Engineer: The target is a bacterial Dabb family protein: MIKHIVFFKLSEDGMNQKDEIVNKLNNLKNEIDFIVDLEVGLNFAQEDRACDISLIVILNSKEDLEAYAVHDKHIPVVQFIKQYATESKVVDYEVK

The starting antibody Fv, with heavy (HC) and light (LC) chains each numbered sequentially, is: VH: EVQLVESGGGLVQPGGSLRLSCAASGFILRHYKMSWVRQAPGKGLEWVATISYSGGKTYYLDSVKGRFTISRDSSKNTLYLQMNSLRAEDTAVYYCAPLGKRGLNYWGQGTLVTVSS VL: DIQMTQSPSSLSASVGDRVTITCKASQNIDTYLAWYQQKPGKAPKTLIYLADDLQTGVPSRFSGSGSGTDFTLTISSLQPEDFATYFCLQVYSLPYTFGQGTKVEIK

Structure prediction before any mutation:
């Protein structure tokens, strides 16, 4: 089982779009049937190192992560977020 | 490693039928939007058909619609193209590939279909 | 249906030349365009996706640009292994459509 975790930091314009970003990310679970689970969070704490949005995607395998990465329902969401994200960081790991 | 292996090509008379297969290994075929692409001898690439992730929606080149059927057997990890009422202009090498908004370099070697009297 | 018009249909060039191939879409396809390389008797090979992103293992002398309707593939310094036929493909919407191809030949 794989956890794919992404943190986004948004531009000022991106903060005005955060609810739409959250909605598009949440909808991926409905569009991609091999996602085991998906969670989107909005940051509430103010600190210098904080990001603005978290995404956690649970997948069965590394092969499913590859399929997720190129999925035609995922790509337009990636392109939308790119307009508003100043930074993204990712961790992918196996759950033992 | 990812492999796609096409088979089922051959020589057939006009009006005949063939069934092409594309066996996949190293990836789960139903998780991709899968396509058939053909190339007539000395010609360019032509998209033929696509099957959606759900397997419920299929799309066809106008000139093959009603004659060709794309399908998938997820238990065998295999894509099919049933070709009926074949014509000389269907003569081509047929490839399977996961075409999509972000392309992958996953292509089979192709299988030759020759339609000749 | 979206038509893809590729130019030129063929060209002759020498090793070290800069080569430019264009593809025009009949309607806006955003950045949903791919470039392929094909050598005789072989399957196509993906070079570029999303108009300007290099596929893994593709040399940096290849680059793509454009959005909307006008797209360009550039080879900054042609190498002997680059003599091939190049195709664009729109993947914005079905039915998918290829350009007619550009054959790059040694001069």
């Amino acid at each position: 089982m794989i956890k794919h975790i992404v943190f986004f930091k948004l531009s000022e314009d991106g903060m005005n779009q955060k609810d739409e970003i959250v909605n598009k990310l949440n909808n991926l679970k409905n569009e991609i049937d091999f996602i085991v689970d998906l969670e989107v969070g909005l940051n509430f704490a103010q600190e210098d190192r904080a990001c603005d949005i978290s995404l956690i995607v649970i997948l069965n395998s590394k092969e499913d992560l590859e399929a997720y990465a190129v999925h035609d329902k995922h790509i337009p969401v990636v392109q939308f977020i790119k307009q508003y994200a100043t930074e993204s960081k990712v961790v992918d790991y196996e759950v033992k | 490693e990812v492999q796609l292996v096409e088979s089922g090509g051959g020589l057939v008379q006009p009006g005949g039928s063939l069934r092409l297969s594309c066996a996949a290994s190293g990836f789960i075929l139903r998780h991709y939007k899968m396509s058939w692409v053909r190339q007539a001898p000395g010609k360019g690439l032509e998209w033929v058909a696509t099957i959606s992730y759900s397997g419920g929606k299929t799309y066809y080149l106008d000139s093959v619609k009603g004659r060709f059927t794309i399908s998938r057997d997820s238990s065998k990890n295999t894509l099919y193209l049933q070709m009926n009422s074949l014509r000389a202009e269907d003569t081509a090498v047929y490839y399977c590939a996961p075409l999509g908004k972000r392309g992958l370099n996953y292509w089979g070697q192709g299988t030759l279909v020759t339609v000749s009297s | 249906d979206i038509q893809m018009t590729q130019s030129p249909s063929s060209l002759s060039a020498s090793v070290g030349d800069r080569v430019t191939i264009t593809c025009k879409a009949s309607q806006n396809i955003d950045t949903y365009l791919a470039w392929y390389q094909q050598k005789p008797g072989k399957a196509p090979k993906t070079l570029i996706y999303l108009a300007d992103d290099l596929q893994t293992g593709v040399p940096s002398r290849f680059s793509g640009s454009g959005s909307g309707t006008d797209f360009t593939l550039t080879i900054s310094s042609l190498q002997p292994e680059d003599f091939a036929t190049y195709f664009c493909l729109q993947v914005y919407s079905l039915p998918y459509t290829f350009g007619q191809g550009t054959k790059v030949e040694i001069k």

Analyst: The complexes are modelled and the binding outcomes predicted from them, so neither is measured.

Engineer: What happens to binding when the binder carries HC glycine 100 to valine? This CDR-H3 glycine only grazes target Asp72.

Analyst: Binding probably deteriorates sharply, and the parent sequence stays. The mutant has no reliable modelled placement on the target. The loop may need glycine's small size or its freedom to adopt unusual backbone angles.

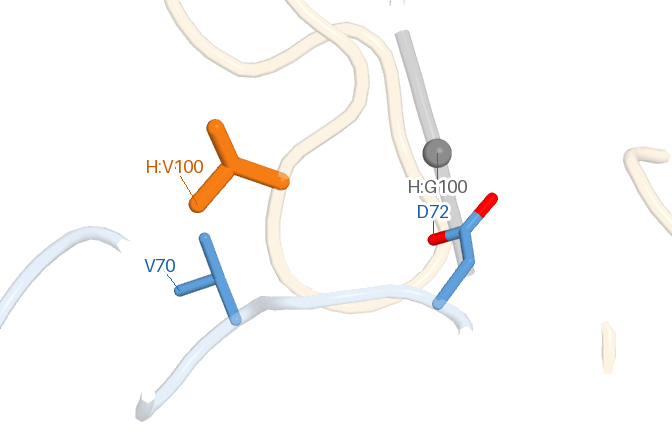
HC glycine 100 to valine, overlaid on the parent's pose near target Val70 and Asp72, with the old side chain gray, the new one orange and target residues blue. Here and below, any dashes link polar atoms that lie close in one sampled model; the discussion ignores those that don't recur across predictions.

Engineer: If you tried HC arginine 102 to alanine, what would you anticipate? The arginine, in CDR-H3, rests against target Val70 and Ile75.

Analyst: A predicted improvement, so this becomes the parent sequence. Alanine keeps both contacts, and HC Ser54 gains a hydrogen bond to target Asp33. This hydrophobic patch probably suits a nonpolar side chain better than a long, charged one.

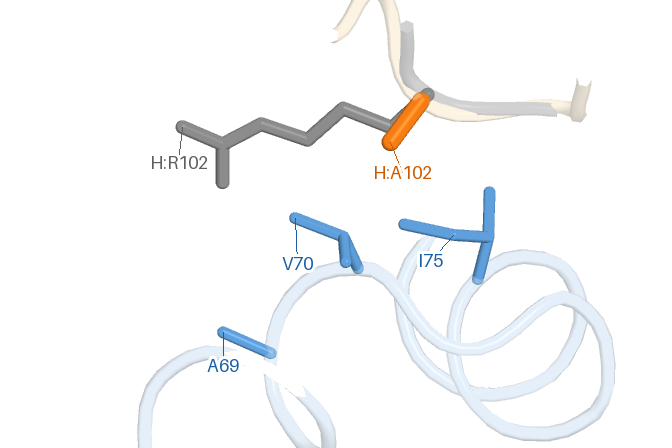
HC arginine 102 to alanine, with target Ala69, Val70 and Ile75.

Engineer: Is binding impaired by LC aspartate 53 to glutamate? The aspartate, in CDR-L2, has no consistent target contact.

Analyst: No, it's predicted to be preserved, and the parent sequence stays. The longer glutamate reaches target Lys82 to form a salt bridge, but the cost of shedding water may offset that attraction.

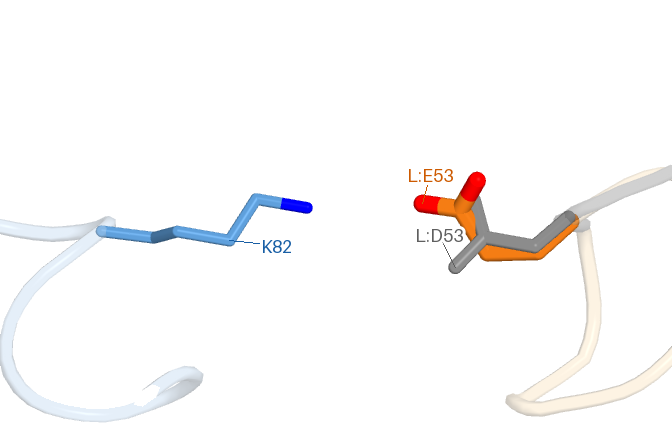
LC aspartate 53 to glutamate, with target Lys82.

Engineer: Determine whether binding rises after these HC substitutions together: isoleucine 28 to leucine, arginine 30 to tyrosine, tyrosine 53 to phenylalanine and serine 54 to methionine. In CDR-H1, Ile28 brushes target Asp64 and Arg30 brushes target Asp33. In CDR-H2, Tyr53 lies against target His71 and Asp72 and hydrogen-bonds to the latter's backbone, while Ser54 bonds to target Asp33.

Analyst: No, predicted binding falls steeply, and the parent sequence stays. No convincing bound arrangement emerges. Removing the hydrogen-bonding hydroxyls and a positive charge near target Asp33 could all hurt, but no single substitution can be blamed.

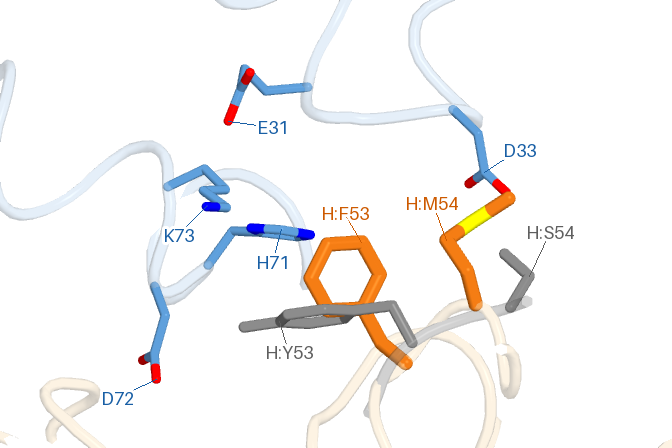
HC tyrosine 53 to phenylalanine and serine 54 to methionine, overlaid on the parent's pose near target Asp33, His71 and Asp72.

Engineer: What happens with LC tyrosine 96 to histidine? This CDR-L3 tyrosine just reaches target Asp72.

Analyst: Binding probably stays level, and the substitution is not kept. Histidine makes no lasting contact, suggesting that the tyrosine's slight touch contributes little.

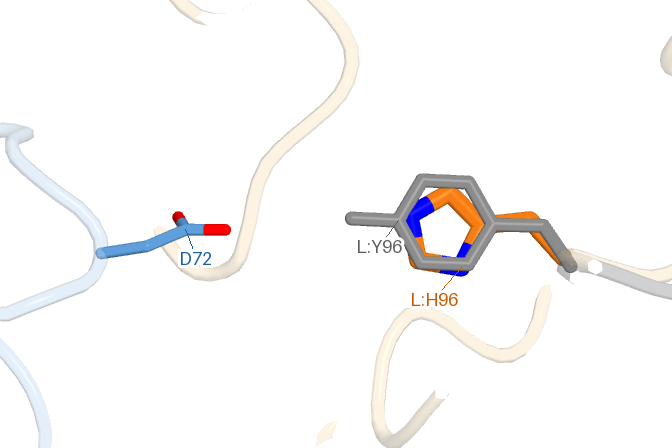
LC tyrosine 96 to histidine, with target Asp72.

Engineer: What would you anticipate from combining HC glycine 26 to tyrosine, HC lysine 57 to aspartate, HC lysine 101 to tyrosine and LC aspartate 53 to glutamate? Only Lys101, in CDR-H3, steadily engages the target, contacting its Asp72, Ile75 and Pro76 and making a backbone hydrogen bond to Asp72.

Analyst: An improvement in predicted binding, and all four enter the parent sequence. HC Tyr101 keeps the lysine's contacts, LC Glu53 pairs with target Lys82, and HC Tyr26 and Asp57 stay out of steady contact. An aromatic ring may cover target Ile75 and Pro76 better, but its effect is not isolated here. The glutamate alone makes little difference in the earlier mutant.

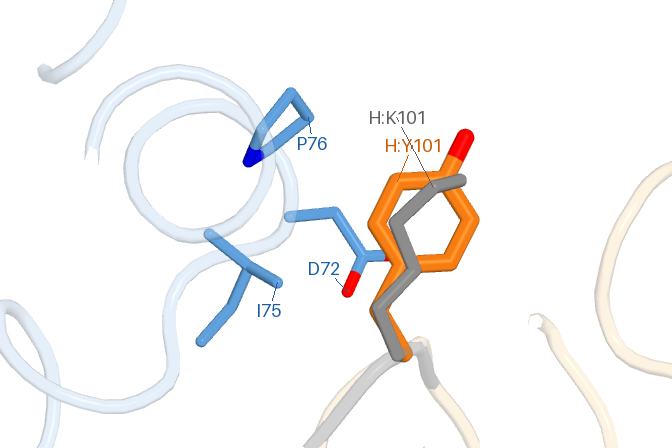
HC lysine 101 to tyrosine, with target Asp72, Ile75 and Pro76.

Engineer: Is binding impaired by HC isoleucine 28 to threonine? In the current parent sequence, the isoleucine leans on target Glu63.

Analyst: No, it's expected to hold, and isoleucine stays. Threonine only skims Glu63, and HC His31 loses its packing against target Ala67. Neither contact seems decisive.

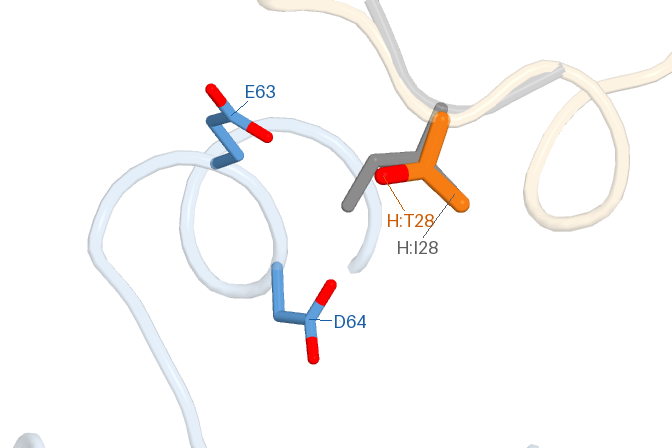
HC isoleucine 28 to threonine, with target Glu63 and Asp64.

Engineer: Determine whether binding rises after HC glycine 55 to aspartate. This CDR-H2 glycine makes no regular contact with the target.

Analyst: Yes, predicted binding rises, and the substitution joins the parent sequence. The aspartate has no stable target partner either, so the contacts do not explain the gain.

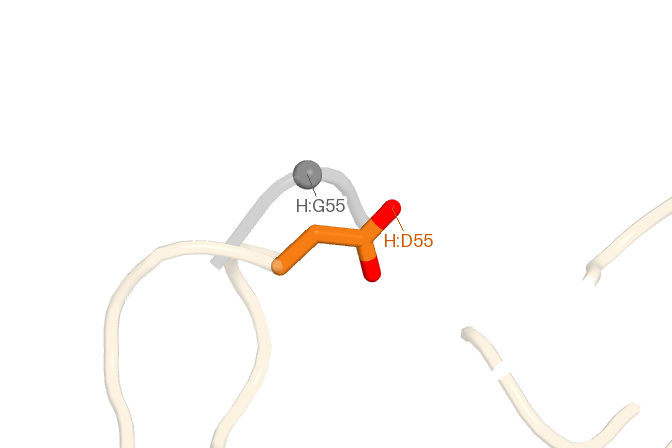
HC glycine 55 to aspartate, with no target residue close enough to be drawn.

Engineer: What happens when the binder carries LC leucine 94 to aspartate? The leucine sits in CDR-L3, without a persistent target contact.

Analyst: Binding probably stays level, so the parent sequence is unchanged. Aspartate also finds no partner, which may be why exchanging a hydrophobic side chain for a charged one matters so little.

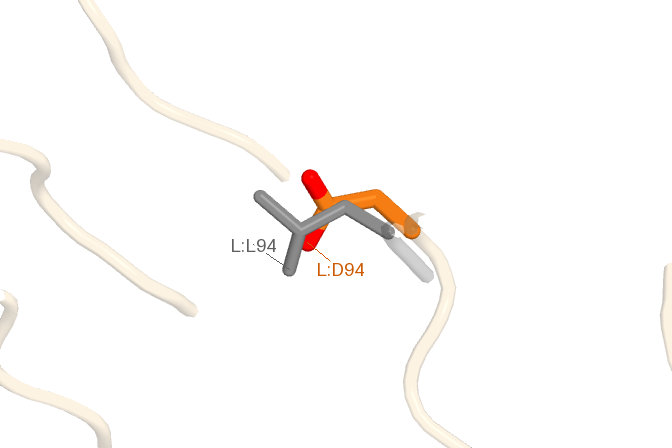
LC leucine 94 to aspartate, with no target residue near enough to show.

Engineer: Suppose you tried HC tyrosine 53 to aspartate, HC tyrosine 101 to histidine, HC tyrosine 106 to lysine and LC glutamate 53 to lysine. HC Tyr53 contacts target His71 and Asp72, and HC Tyr101 covers target Asp72, Ile75 and Pro76. HC Tyr106 grazes target Glu66, while LC Glu53 pairs with target Lys82. What would you anticipate?

Analyst: A large predicted decline, and none is kept. HC Asp53 touches and hydrogen-bonds to target His71 but loses Asp72. HC His101 keeps target Asp72 and Ile75 but loses Pro76, and HC Lys106 still only grazes target Glu66. LC Lys53 puts a positive charge beside target Lys82. Repulsion and reduced packing plausibly both contribute, though their shares cannot be separated.

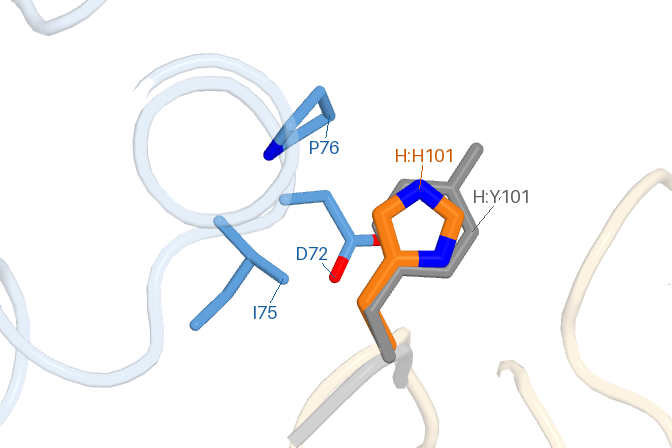
HC tyrosine 101 to histidine, with target Asp72, Ile75 and Pro76.

Engineer: Is binding impaired by combining HC glycine 100 to threonine, HC leucine 104 to phenylalanine, LC leucine 50 to tyrosine and LC tyrosine 96 to methionine? HC Leu104 rests on target Val70 and LC Leu50 on target Ile75, while the other two brush target Asp72.

Analyst: Yes, predicted binding is badly impaired, and the parent sequence stays. HC Thr100 meets target Val70, but HC Phe104 and LC Met96 lack steady contacts, and LC Tyr50 scarcely reaches target Ile75. HC Tyr101 also loses its backbone hydrogen bond, and HC Ala102 comes away from target Val70 and Ile75. Added bulk may displace CDR-H3, though no single cause is isolated.

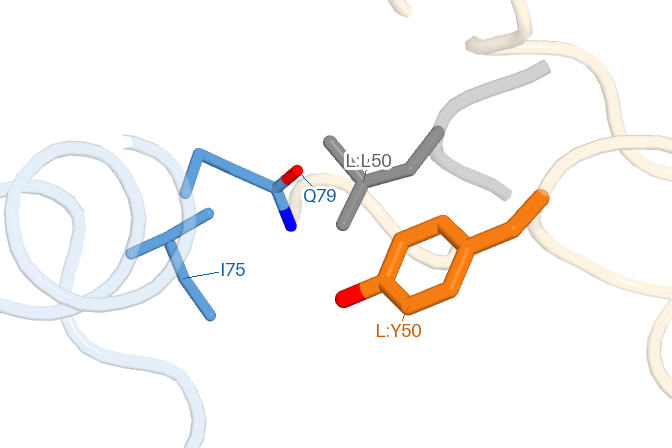
LC leucine 50 to tyrosine, with target Ile75 and Gln79.

Engineer: Determine whether binding rises after HC alanine 102 to isoleucine. The alanine sits against target Val70 and Ile75.

Analyst: No, predicted binding stays flat, and alanine remains. Isoleucine holds both contacts, while LC Leu50 loses its contact with target Ile75. The site seems to accept either nonpolar residue, with the larger perhaps merely taking over a neighbour's packing.

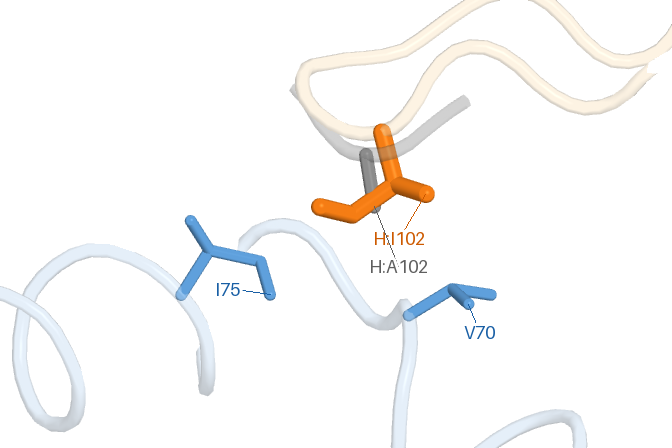
HC alanine 102 to isoleucine, with target Val70 and Ile75.

Engineer: What happens with HC tyrosine 101 to arginine? The tyrosine lies across target Asp72, Ile75 and Pro76, with its backbone bonded to Asp72.

Analyst: Binding probably deteriorates, so tyrosine stays. Arginine keeps the Asp72 and Ile75 contacts and even adds a hydrogen bond to the Asp72 backbone, but it loses Pro76. A ring that extends over the proline appears to be worth more than the extra polar contact.

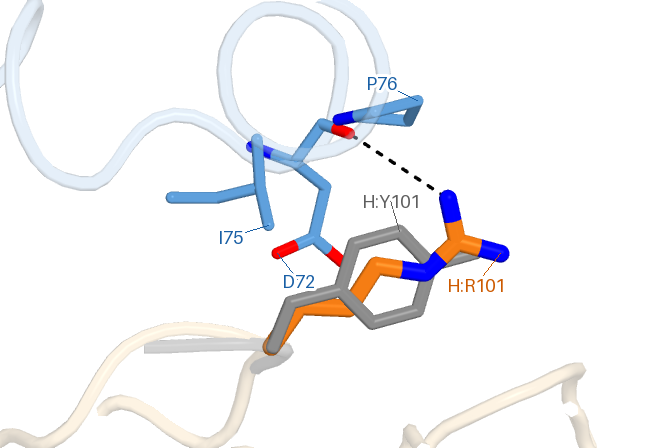
HC tyrosine 101 to arginine, with target Asp72, Ile75 and Pro76.

Engineer: If you tried HC glycine 100 to lysine, what would you anticipate? The glycine still lightly touches target Asp72.

Analyst: A steep predicted decline, leaving the parent sequence as it is. Despite the nearby negative charge, the mutant has no dependable modelled fit. Valine and lysine differ chemically yet fare alike, which points to limited space or backbone shape.

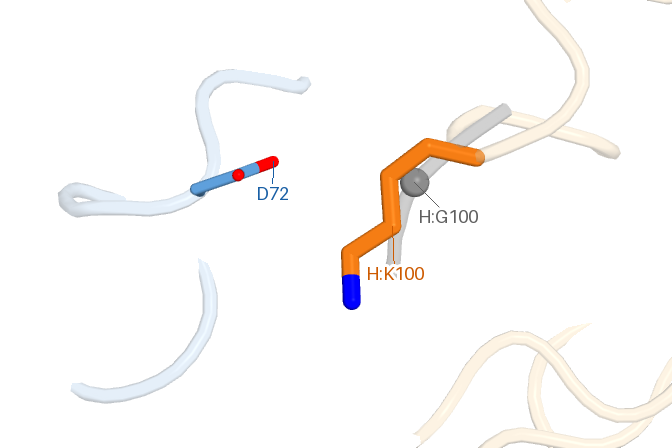
HC glycine 100 to lysine, with target Asp72.

Engineer: Is binding impaired by HC tyrosine 32 to alanine? This CDR-H1 tyrosine nestles against target Ala67 and Val70 and hydrogen-bonds to the Ala67 backbone.

Analyst: Yes, it's predicted to be impaired, and tyrosine stays. Alanine makes no sustained contact. HC His31 also loses its packing against target Ala67, as does HC Lys33 against target Asp72. HC Ser54 gains a hydrogen bond to target Asp33 and HC Leu104 meets target Glu66, apparently too little to compensate. The tyrosine probably both grips the helix and helps seat its neighbours.

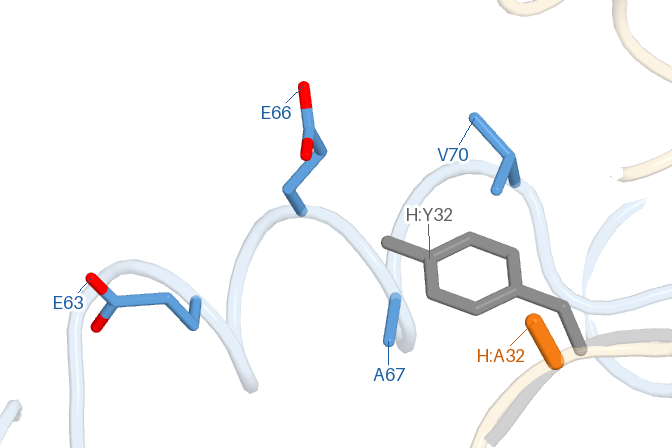
HC tyrosine 32 to alanine, with target Glu63, Glu66, Ala67 and Val70.

Engineer: Determine whether binding rises after HC isoleucine 28 to asparagine. The isoleucine now only skims target Glu63 and Asp64.

Analyst: No, it's expected to stay flat, and the substitution is not kept. Asparagine gives up those faint contacts. Together with the threonine mutant, this suggests a tolerant position at the rim of the interface.

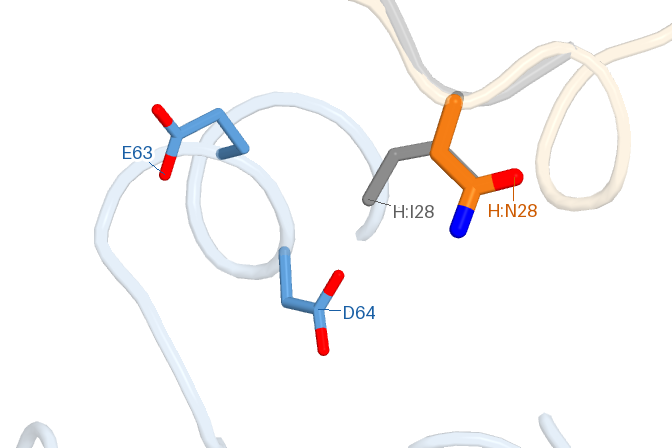
HC isoleucine 28 to asparagine, with target Glu63 and Asp64.

Engineer: Which design comes out best overall?

Analyst: The current parent sequence: VH: EVQLVESGGGLVQPGGSLRLSCAASYFILRHYKMSWVRQAPGKGLEWVATISYSDGDTYYLDSVKGRFTISRDSSKNTLYLQMNSLRAEDTAVYYCAPLGYAGLNYWGQGTLVTVSS VL: DIQMTQSPSSLSASVGDRVTITCKASQNIDTYLAWYQQKPGKAPKTLIYLADELQTGVPSRFSGSGSGTDFTLTISSLQPEDFATYFCLQVYSLPYTFGQGTKVEIK

It carries HC glycine 26 to tyrosine, glycine 55 to aspartate, lysine 57 to aspartate, lysine 101 to tyrosine and arginine 102 to alanine, plus LC aspartate 53 to glutamate. Its predicted binding is far better than the starting design's, and its interface is modelled with confidence.

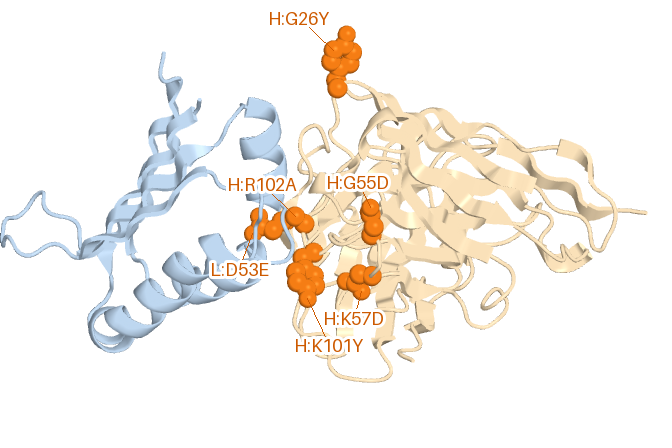
The whole final complex, with the target pale blue, the binder pale orange and side chains that differ from the start as orange spheres.

Engineer: What does this target want from a binder?

Analyst: The predictions favor nonpolar cover for target Val70, Ile75 and Pro76. That means tyrosine at HC 101, alanine or isoleucine at HC 102, and tyrosine at HC 32, which also bonds to the target Ala67 backbone. Leucines at HC 104 and LC 50 complete the patch, though their individual value is untested.

Polar partners surround it in the model. Target Asp72 takes a salt bridge from HC Lys33 and hydrogen bonds from HC Tyr53 and the HC 101 backbone. HC His31 bonds to target Asp64, HC Arg30 pairs with target Asp33, and LC Glu53 pairs with target Lys82, although that last bridge alone brings no clear gain. Aspartate is favored at HC 55 for unclear reasons, while HC 28, LC 94 and LC 96 tolerate the single substitutions tried.

Above all, the predictions favor keeping glycine at HC 100. They also argue against arginine at HC 101 or 102 and against trimming HC Tyr32 to alanine. Less certainly, since the evidence comes from combined substitutions, they disfavor replacing HC Tyr53, enlarging the interface leucines or placing a positive charge beside target Lys82.